Biochemist: What is the target, and where does the nanobody sit?

Structural biologist: It is a Lacipirellulaceae protein containing a gamma-butyrobetaine hydroxylase-like N-terminal domain. The site consists mostly of strands and adjoining loops. All structures and binding effects here are computed, with nothing measured experimentally.

Biochemist: The target sequence is: MSIISAPRDVQALRGESVLRIVWPDREDRLAFRFARGECQCAQCVNEWTGARILDPETVPLDITIEQMELVGAYAVRIHWSDGHQSGLYTWERLRKLGEQSTSSGSAS

The starting nanobody is: QVQLQESGGGLVQPGGSLRLSCAASGSDSILDAMGWYRQPPGKQREWVATIIDEGFKMYADSVKGRFAISRDNAKNTVYLQMNDLKPEDTAVYYCNAYEGDEESWGQGTQVTVSS

In silico complex, binder last:
Amino acid sequence: MSIISAPRDVQALRGESVLRIVWPDREDRLAFRFARGECQCAQCVNEWTGARILDPETVPLDITIEQMELVGAYAVRIHWSDGHQSGLYTWERLRKLGEQSTSSGSAS
Amino acid sequence: QVQLQESGGGLVQPGGSLRLSCAASGSDSILDAMGWYRQPPGKQREWVATIIDEGFKMYADSVKGRFAISRDNAKNTVYLQMNDLKPEDTAVYYCNAYEGDEESWGQGTQVTVSS
Repeated sequence: MSIISAPRDVQALRGESVLRIVWPDREDRLAFRFARGECQCAQCVNEWTGARILDPETVPLDITIEQMELVGAYAVRIHWSDGHQSGLYTWERLRKLGEQSTSSGSAS
Repeated sequence: QVQLQESGGGLVQPGGSLRLSCAASGSDSILDAMGWYRQPPGKQREWVATIIDEGFKMYADSVKGRFAISRDNAKNTVYLQMNDLKPEDTAVYYCNAYEGDEESWGQGTQVTVSS
């Protein structure tokens, strides 16, 4: 189990369609559509083969977060507006996604 | 095995306040996370708030600005200060806690907001 400390803040900024994550050392902003397309639950990824079941291009452009809840000290569960509620995002996963977005994205 | 005991529920008028407490026993270490859920009459249990060991906390949108979660690690106790209570806050409130990924639940305390 990787040891990633919990962030200082996690906010669904629905007006911007951005999940804002404030870590002790950095801030990451993940587009809702990106985060939804990166879901790793059993409905989105085949656990046996690793093949992606969810086609990220099918995620609605206007996808939004309807609810988030903390799961223990290690994750957040996100309820998406397309009805998907099995998405568990560990802090390790969210940190990795934030780093991927920064290294591949256009800076603002 | 962590054991959780809620207290502080009761009957209150709209606009009133209550403070819920939940004491944990059966663990020698600080619990990784403690929190509150509630089950309104005839509805599914819903998340209210969680606080982790380091003090990070989150709230459901419906209670932000009105409820405050806190913990006293010396007493292994979590609190929920509920202000500006509304009839829709009526529910059985359950405490939960995590030791690692192991989840424990209390038995619940009734909160009723009614005139």

Numbering each chain sequentially, how do they meet?

Structural biologist: The binder's CDRs and framework cover target M68 through Y74. CDR2 also reaches target P7 through V10 and W91.

Biochemist: The first candidate has Y98R/G100T in the binder's CDR3. What happens?

Structural biologist: Y98 rests against target V71, G72 and Y74, while G100 grazes Y74. This candidate is expected to be a far weaker binder, so the start remains the running best. No reliable pose emerges, and the two substitutions' effects cannot be separated here.

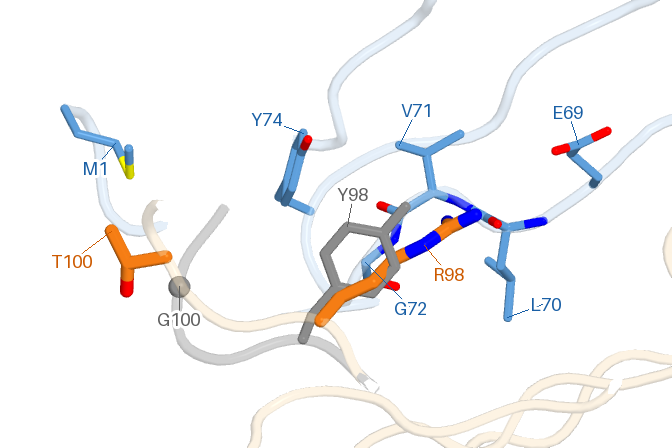
Y98R/G100T overlaid on the earlier pose near target V71, G72 and Y74, with old side chains gray, new ones orange and target residues blue. Only one of the repeated predictions is pictured each time, with dashes for its possible hydrogen bonds; some don't hold up in repeat predictions, and the text doesn't count them.

Biochemist: And Y98L alone, replacing that same ring?

Structural biologist: Again we expect a far weaker binder, and Y98 stays. The nanobody cannot be placed with confidence. Leucine is hydrophobic too, so this patch probably needs a flat aromatic face.

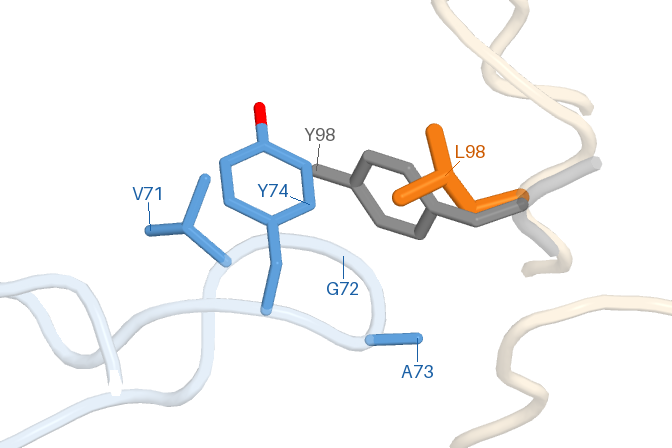
Y98L beside target V71, G72, A73 and Y74.

Biochemist: What about E54Y in CDR2?

Structural biologist: E54 only brushes target S5 and A6. The candidate is expected to be a stronger binder and becomes the running best. Y54 lies against target A6 and hydrogen-bonds to the backbone of A6 and P7, plausibly anchoring a loose edge.

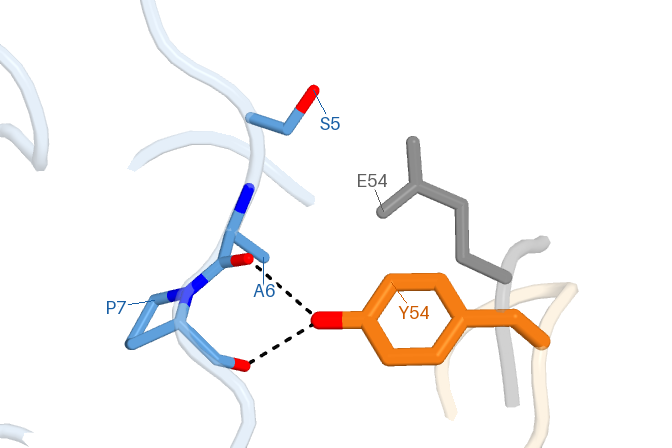
E54Y beside target S5, A6 and P7.

Biochemist: Suppose D101R reverses a charge in CDR3?

Structural biologist: D101 leans on target Y74. A stronger binder is expected, so R101 carries forward. It touches the same tyrosine, and the contacts alone don't explain the gain.

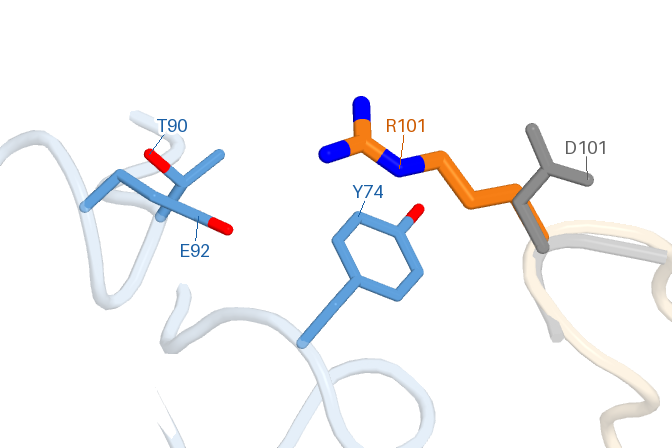
D101R with target Y74, T90 and E92.

Biochemist: How does I52T/Y98F fare?

Structural biologist: I52, in CDR2, contacts target L70 and A73, and Y98 covers target V71, G72 and Y74. The pair is expected to make a stronger binder, and both are kept. T52 retains A73 and F98 all three partners. Binder T50 gains a hydrogen bond to target L70's backbone, while binder W47 and M58 pick up target L70 and V76, respectively. The framework may settle closer, though neither substitution can take sole credit.

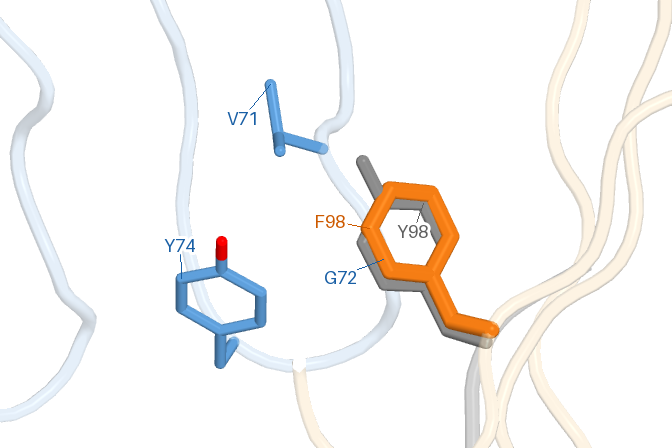
Y98F with target V71, G72 and Y74.

Biochemist: What does G100V do?

Structural biologist: G100 skims target Y74. Predicted binding is about the same, so glycine stays. Valine also hardly reaches Y74, apparently adding little.

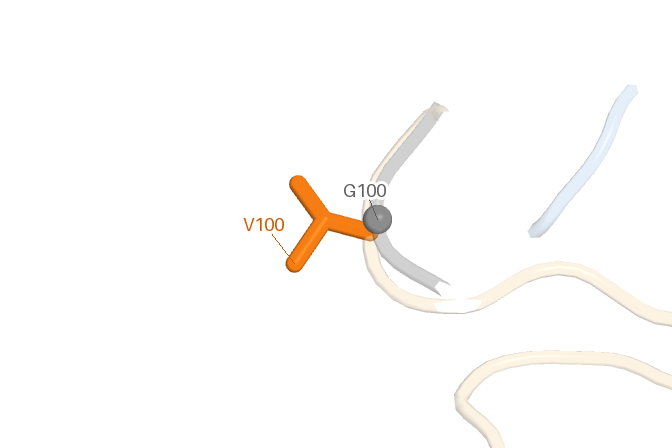
G100V, with no target residue close enough to draw.

Biochemist: And I30S in CDR1?

Structural biologist: I30 has no lasting contact with the target. This should be a comparable binder by prediction, and I30 remains. Serine makes no steady contact either, suggesting a position outside the interface.

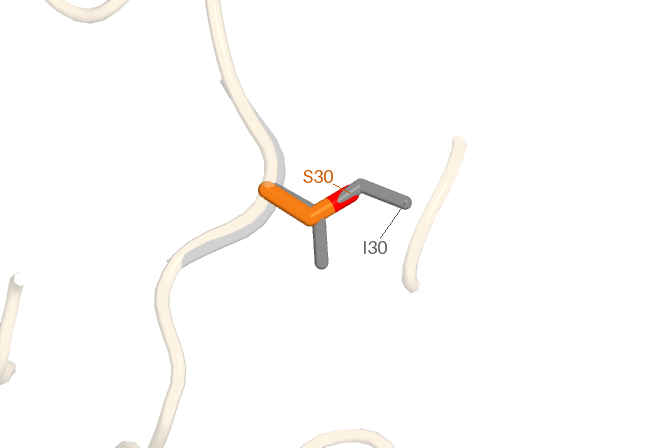
I30S, with no target residue within drawing range.

Biochemist: What happens with A33G/F56L/M58L?

Structural biologist: A33, in CDR1, meets target G72 and A73. In CDR2, F56 spans target R8, D9, V10, L70 and W91, and M58 touches target M68, L70 and V76. The candidate is expected to be a stronger binder, and all three join the running best.

Their own contacts shrink: G33 just grazes its partners, L56 keeps D9, L70 and W91, and L58 keeps L70. However, binder Y54 now meets target A73 and hydrogen-bonds to target W91. Trimming these side chains may together let CDR2 seat better.

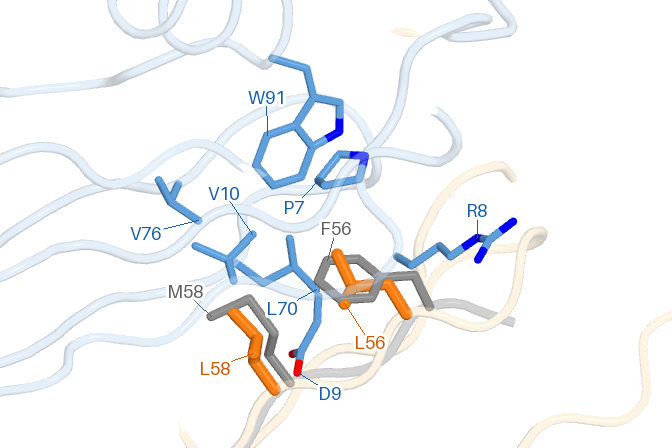
F56L/M58L among target residues including D9, L70, V76 and W91.

Biochemist: What about L56D?

Structural biologist: L56 sits against target D9, L70 and W91. With aspartate, a far weaker binder is expected, so leucine stays. There is no dependable pose, but a negative charge probably fits poorly beside two hydrophobic residues and another aspartate.

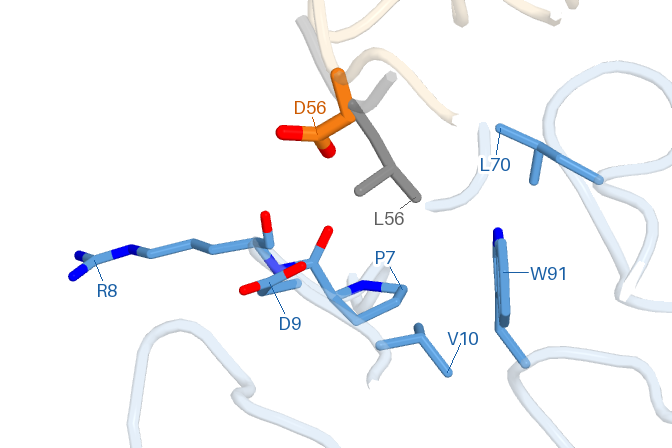
L56D overlaid on the earlier pose near target D9, L70 and W91.

Biochemist: How about Y54H/L58V?

Structural biologist: Y54 contacts target A6 and A73, hydrogen-bonding to the A73 backbone and W91, and L58 touches target L70. This candidate is expected to be a far weaker binder and is dropped. H54 holds no steady contact. V58 still meets target L70, but binder W47 loses it. Histidine may be too short to replace tyrosine's bonds, though both substitutions could contribute.

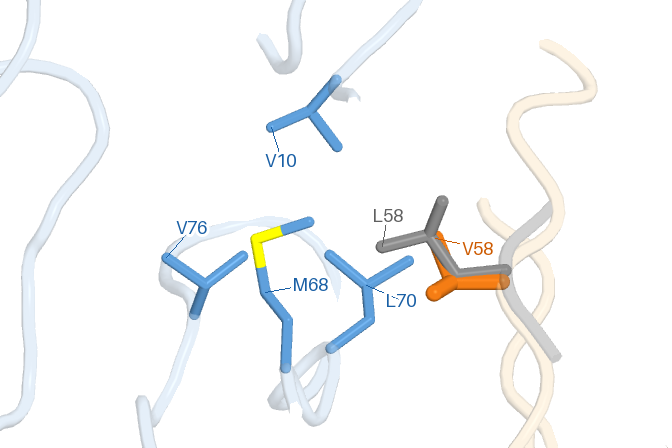
L58V with target V10, M68, L70 and V76.

Biochemist: And D32T in CDR1?

Structural biologist: D32 lightly touches target M1 and A73. Expected binding is essentially unchanged, and the running best stands. T32 merely brushes A73, consistent with a peripheral position.

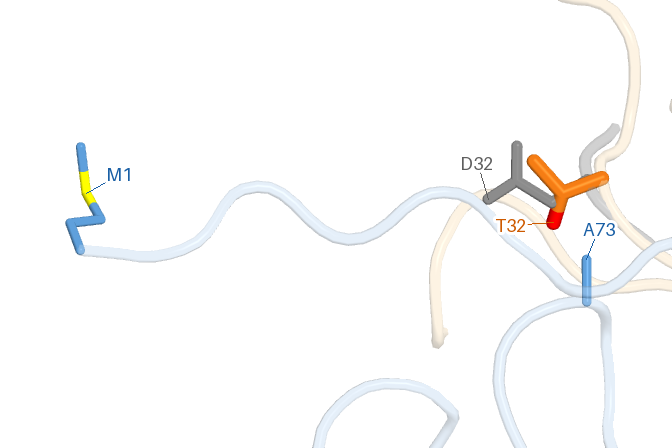
D32T near target M1 and A73.

Biochemist: What comes of T50S/Y54W/L56I in CDR2?

Structural biologist: T50 touches target L70 and hydrogen-bonds to its backbone, Y54 bonds to target A73 and W91, and L56 meets target D9, L70 and W91. We expect a much weaker binder, so none is kept. S50 touches L70 without the bond, W54 and I56 shift toward target P7 and R8, with W54 scarcely touching, and binder W47 loses L70. The loop seems displaced, but no single substitution can be blamed.

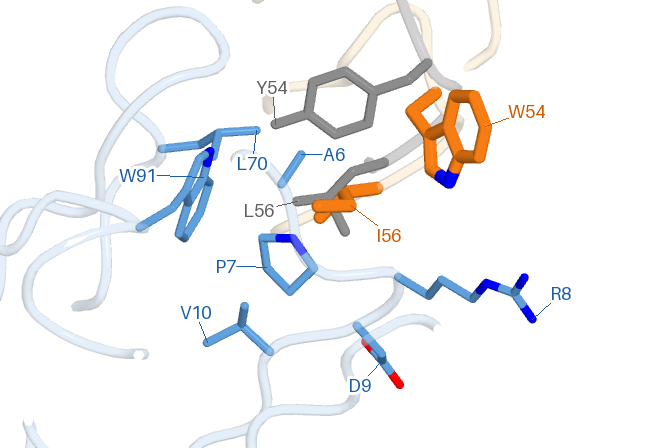
Y54W/L56I among target residues including P7, R8, L70 and W91.

Biochemist: What if F98Y restores the original tyrosine?

Structural biologist: F98 lies over target V71, G72 and Y74. An equivalent binder is expected, and F98 stays. Tyrosine has the same partners, so the hydroxyl appears unimportant. That hints that I52T drove the earlier paired gain, although the surrounding sequence has since changed.

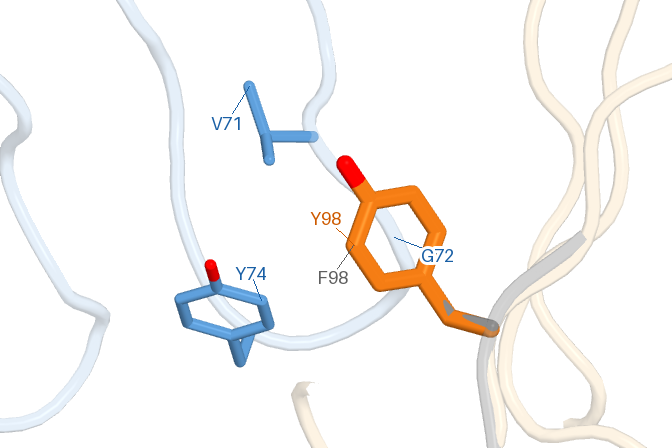
F98Y beside target V71, G72 and Y74.

Biochemist: And L58V by itself?

Structural biologist: L58 rests on target L70. The candidate is expected to be a weaker binder, so leucine remains. V58 keeps that contact, but binder W47 again loses L70, suggesting that the shorter, beta-branched side chain disturbs neighboring packing. The penalty is smaller than for Y54H/L58V, implying that Y54H has its own cost.

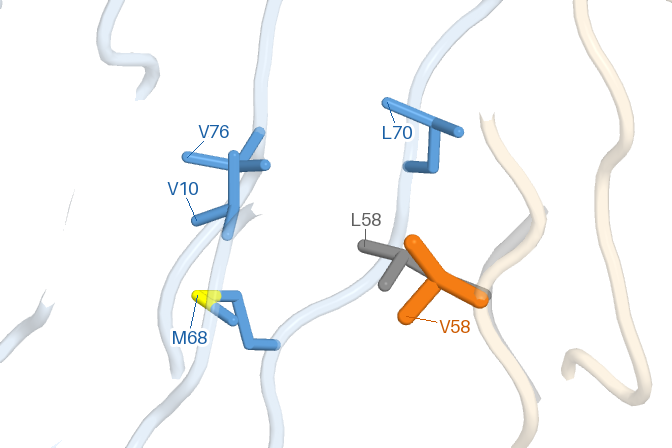
L58V near target V10, M68, L70 and V76.

Biochemist: How does T50A/Y54W/L56I compare?

Structural biologist: T50 and Y54 supply hydrogen bonds to target L70, A73 and W91, while L56 contacts target D9, L70 and W91. A far weaker binder is expected, leaving the running best in place. A50 touches L70 but lacks a hydroxyl for bonding, W54 has no stable contact, and I56 moves to target P7 and R8. The lost bonds probably matter, though the three effects remain entangled.

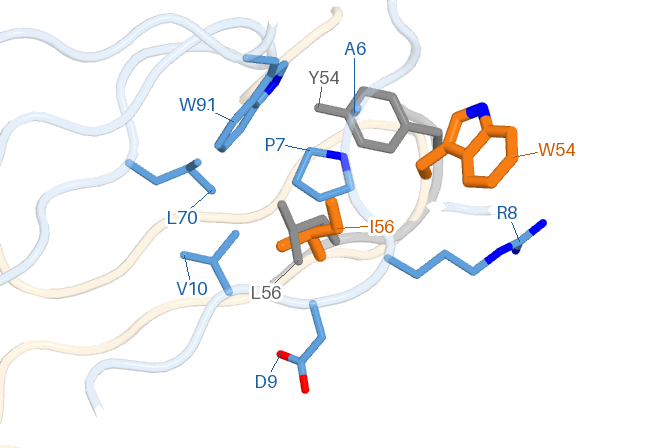
Y54W/L56I with target residues including P7, R8, D9 and W91.

Biochemist: What about L58Y?

Structural biologist: L58's partner is still target L70. Tyrosine is expected to give a far weaker binder and is not adopted. No trustworthy pose results. Its ring may be too bulky for a space that accepts methionine and leucine.

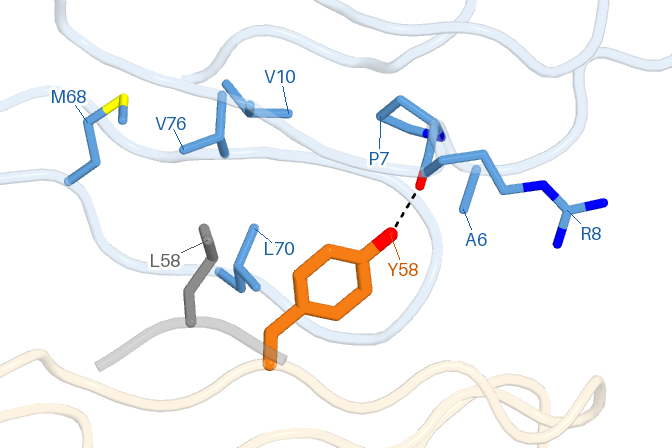
L58Y among target residues including V10, M68, L70 and V76.

Biochemist: Which design is best overall?

Structural biologist: The one carrying A33G/I52T/E54Y/F56L/M58L/Y98F/D101R, expected to be a far stronger binder than the start, with a confidently predicted interface. Its sequence is: QVQLQESGGGLVQPGGSLRLSCAASGSDSILDGMGWYRQPPGKQREWVATITDYGLKLYADSVKGRFAISRDNAKNTVYLQMNDLKPEDTAVYYCNAFEGREESWGQGTQVTVSS

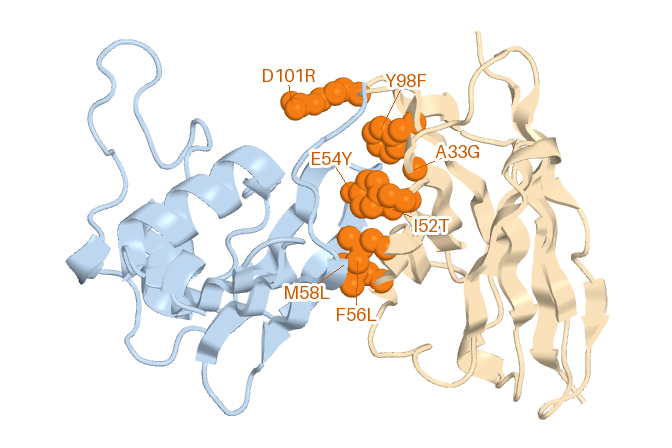
The final complex, with the target pale blue, the binder pale orange and side chains that differ from the start as orange spheres.

Biochemist: So what does this target want from a binder?

Structural biologist: The predictions favor surrounding target L70 with binder W47, T50, T52, L56 and L58, with T50 hydrogen-bonding to its backbone. They favor tyrosine at binder position 54, bonding to target W91 and the A73 backbone, and phenylalanine or tyrosine at 98, over target V71, G72 and Y74. Arginine is preferred to aspartate at 101. In the framework, binder Y37 hydrogen-bonds to target E69 and binder D61 forms a salt bridge with target R14, though neither is varied.

The tested substitutions at binder positions 30, 32 and 100 matter little on their own. The predictions argue against losing the ring at 98, placing aspartate at 56 or valine or tyrosine at 58, and combinations that sacrifice the hydrogen bonds of T50 or Y54.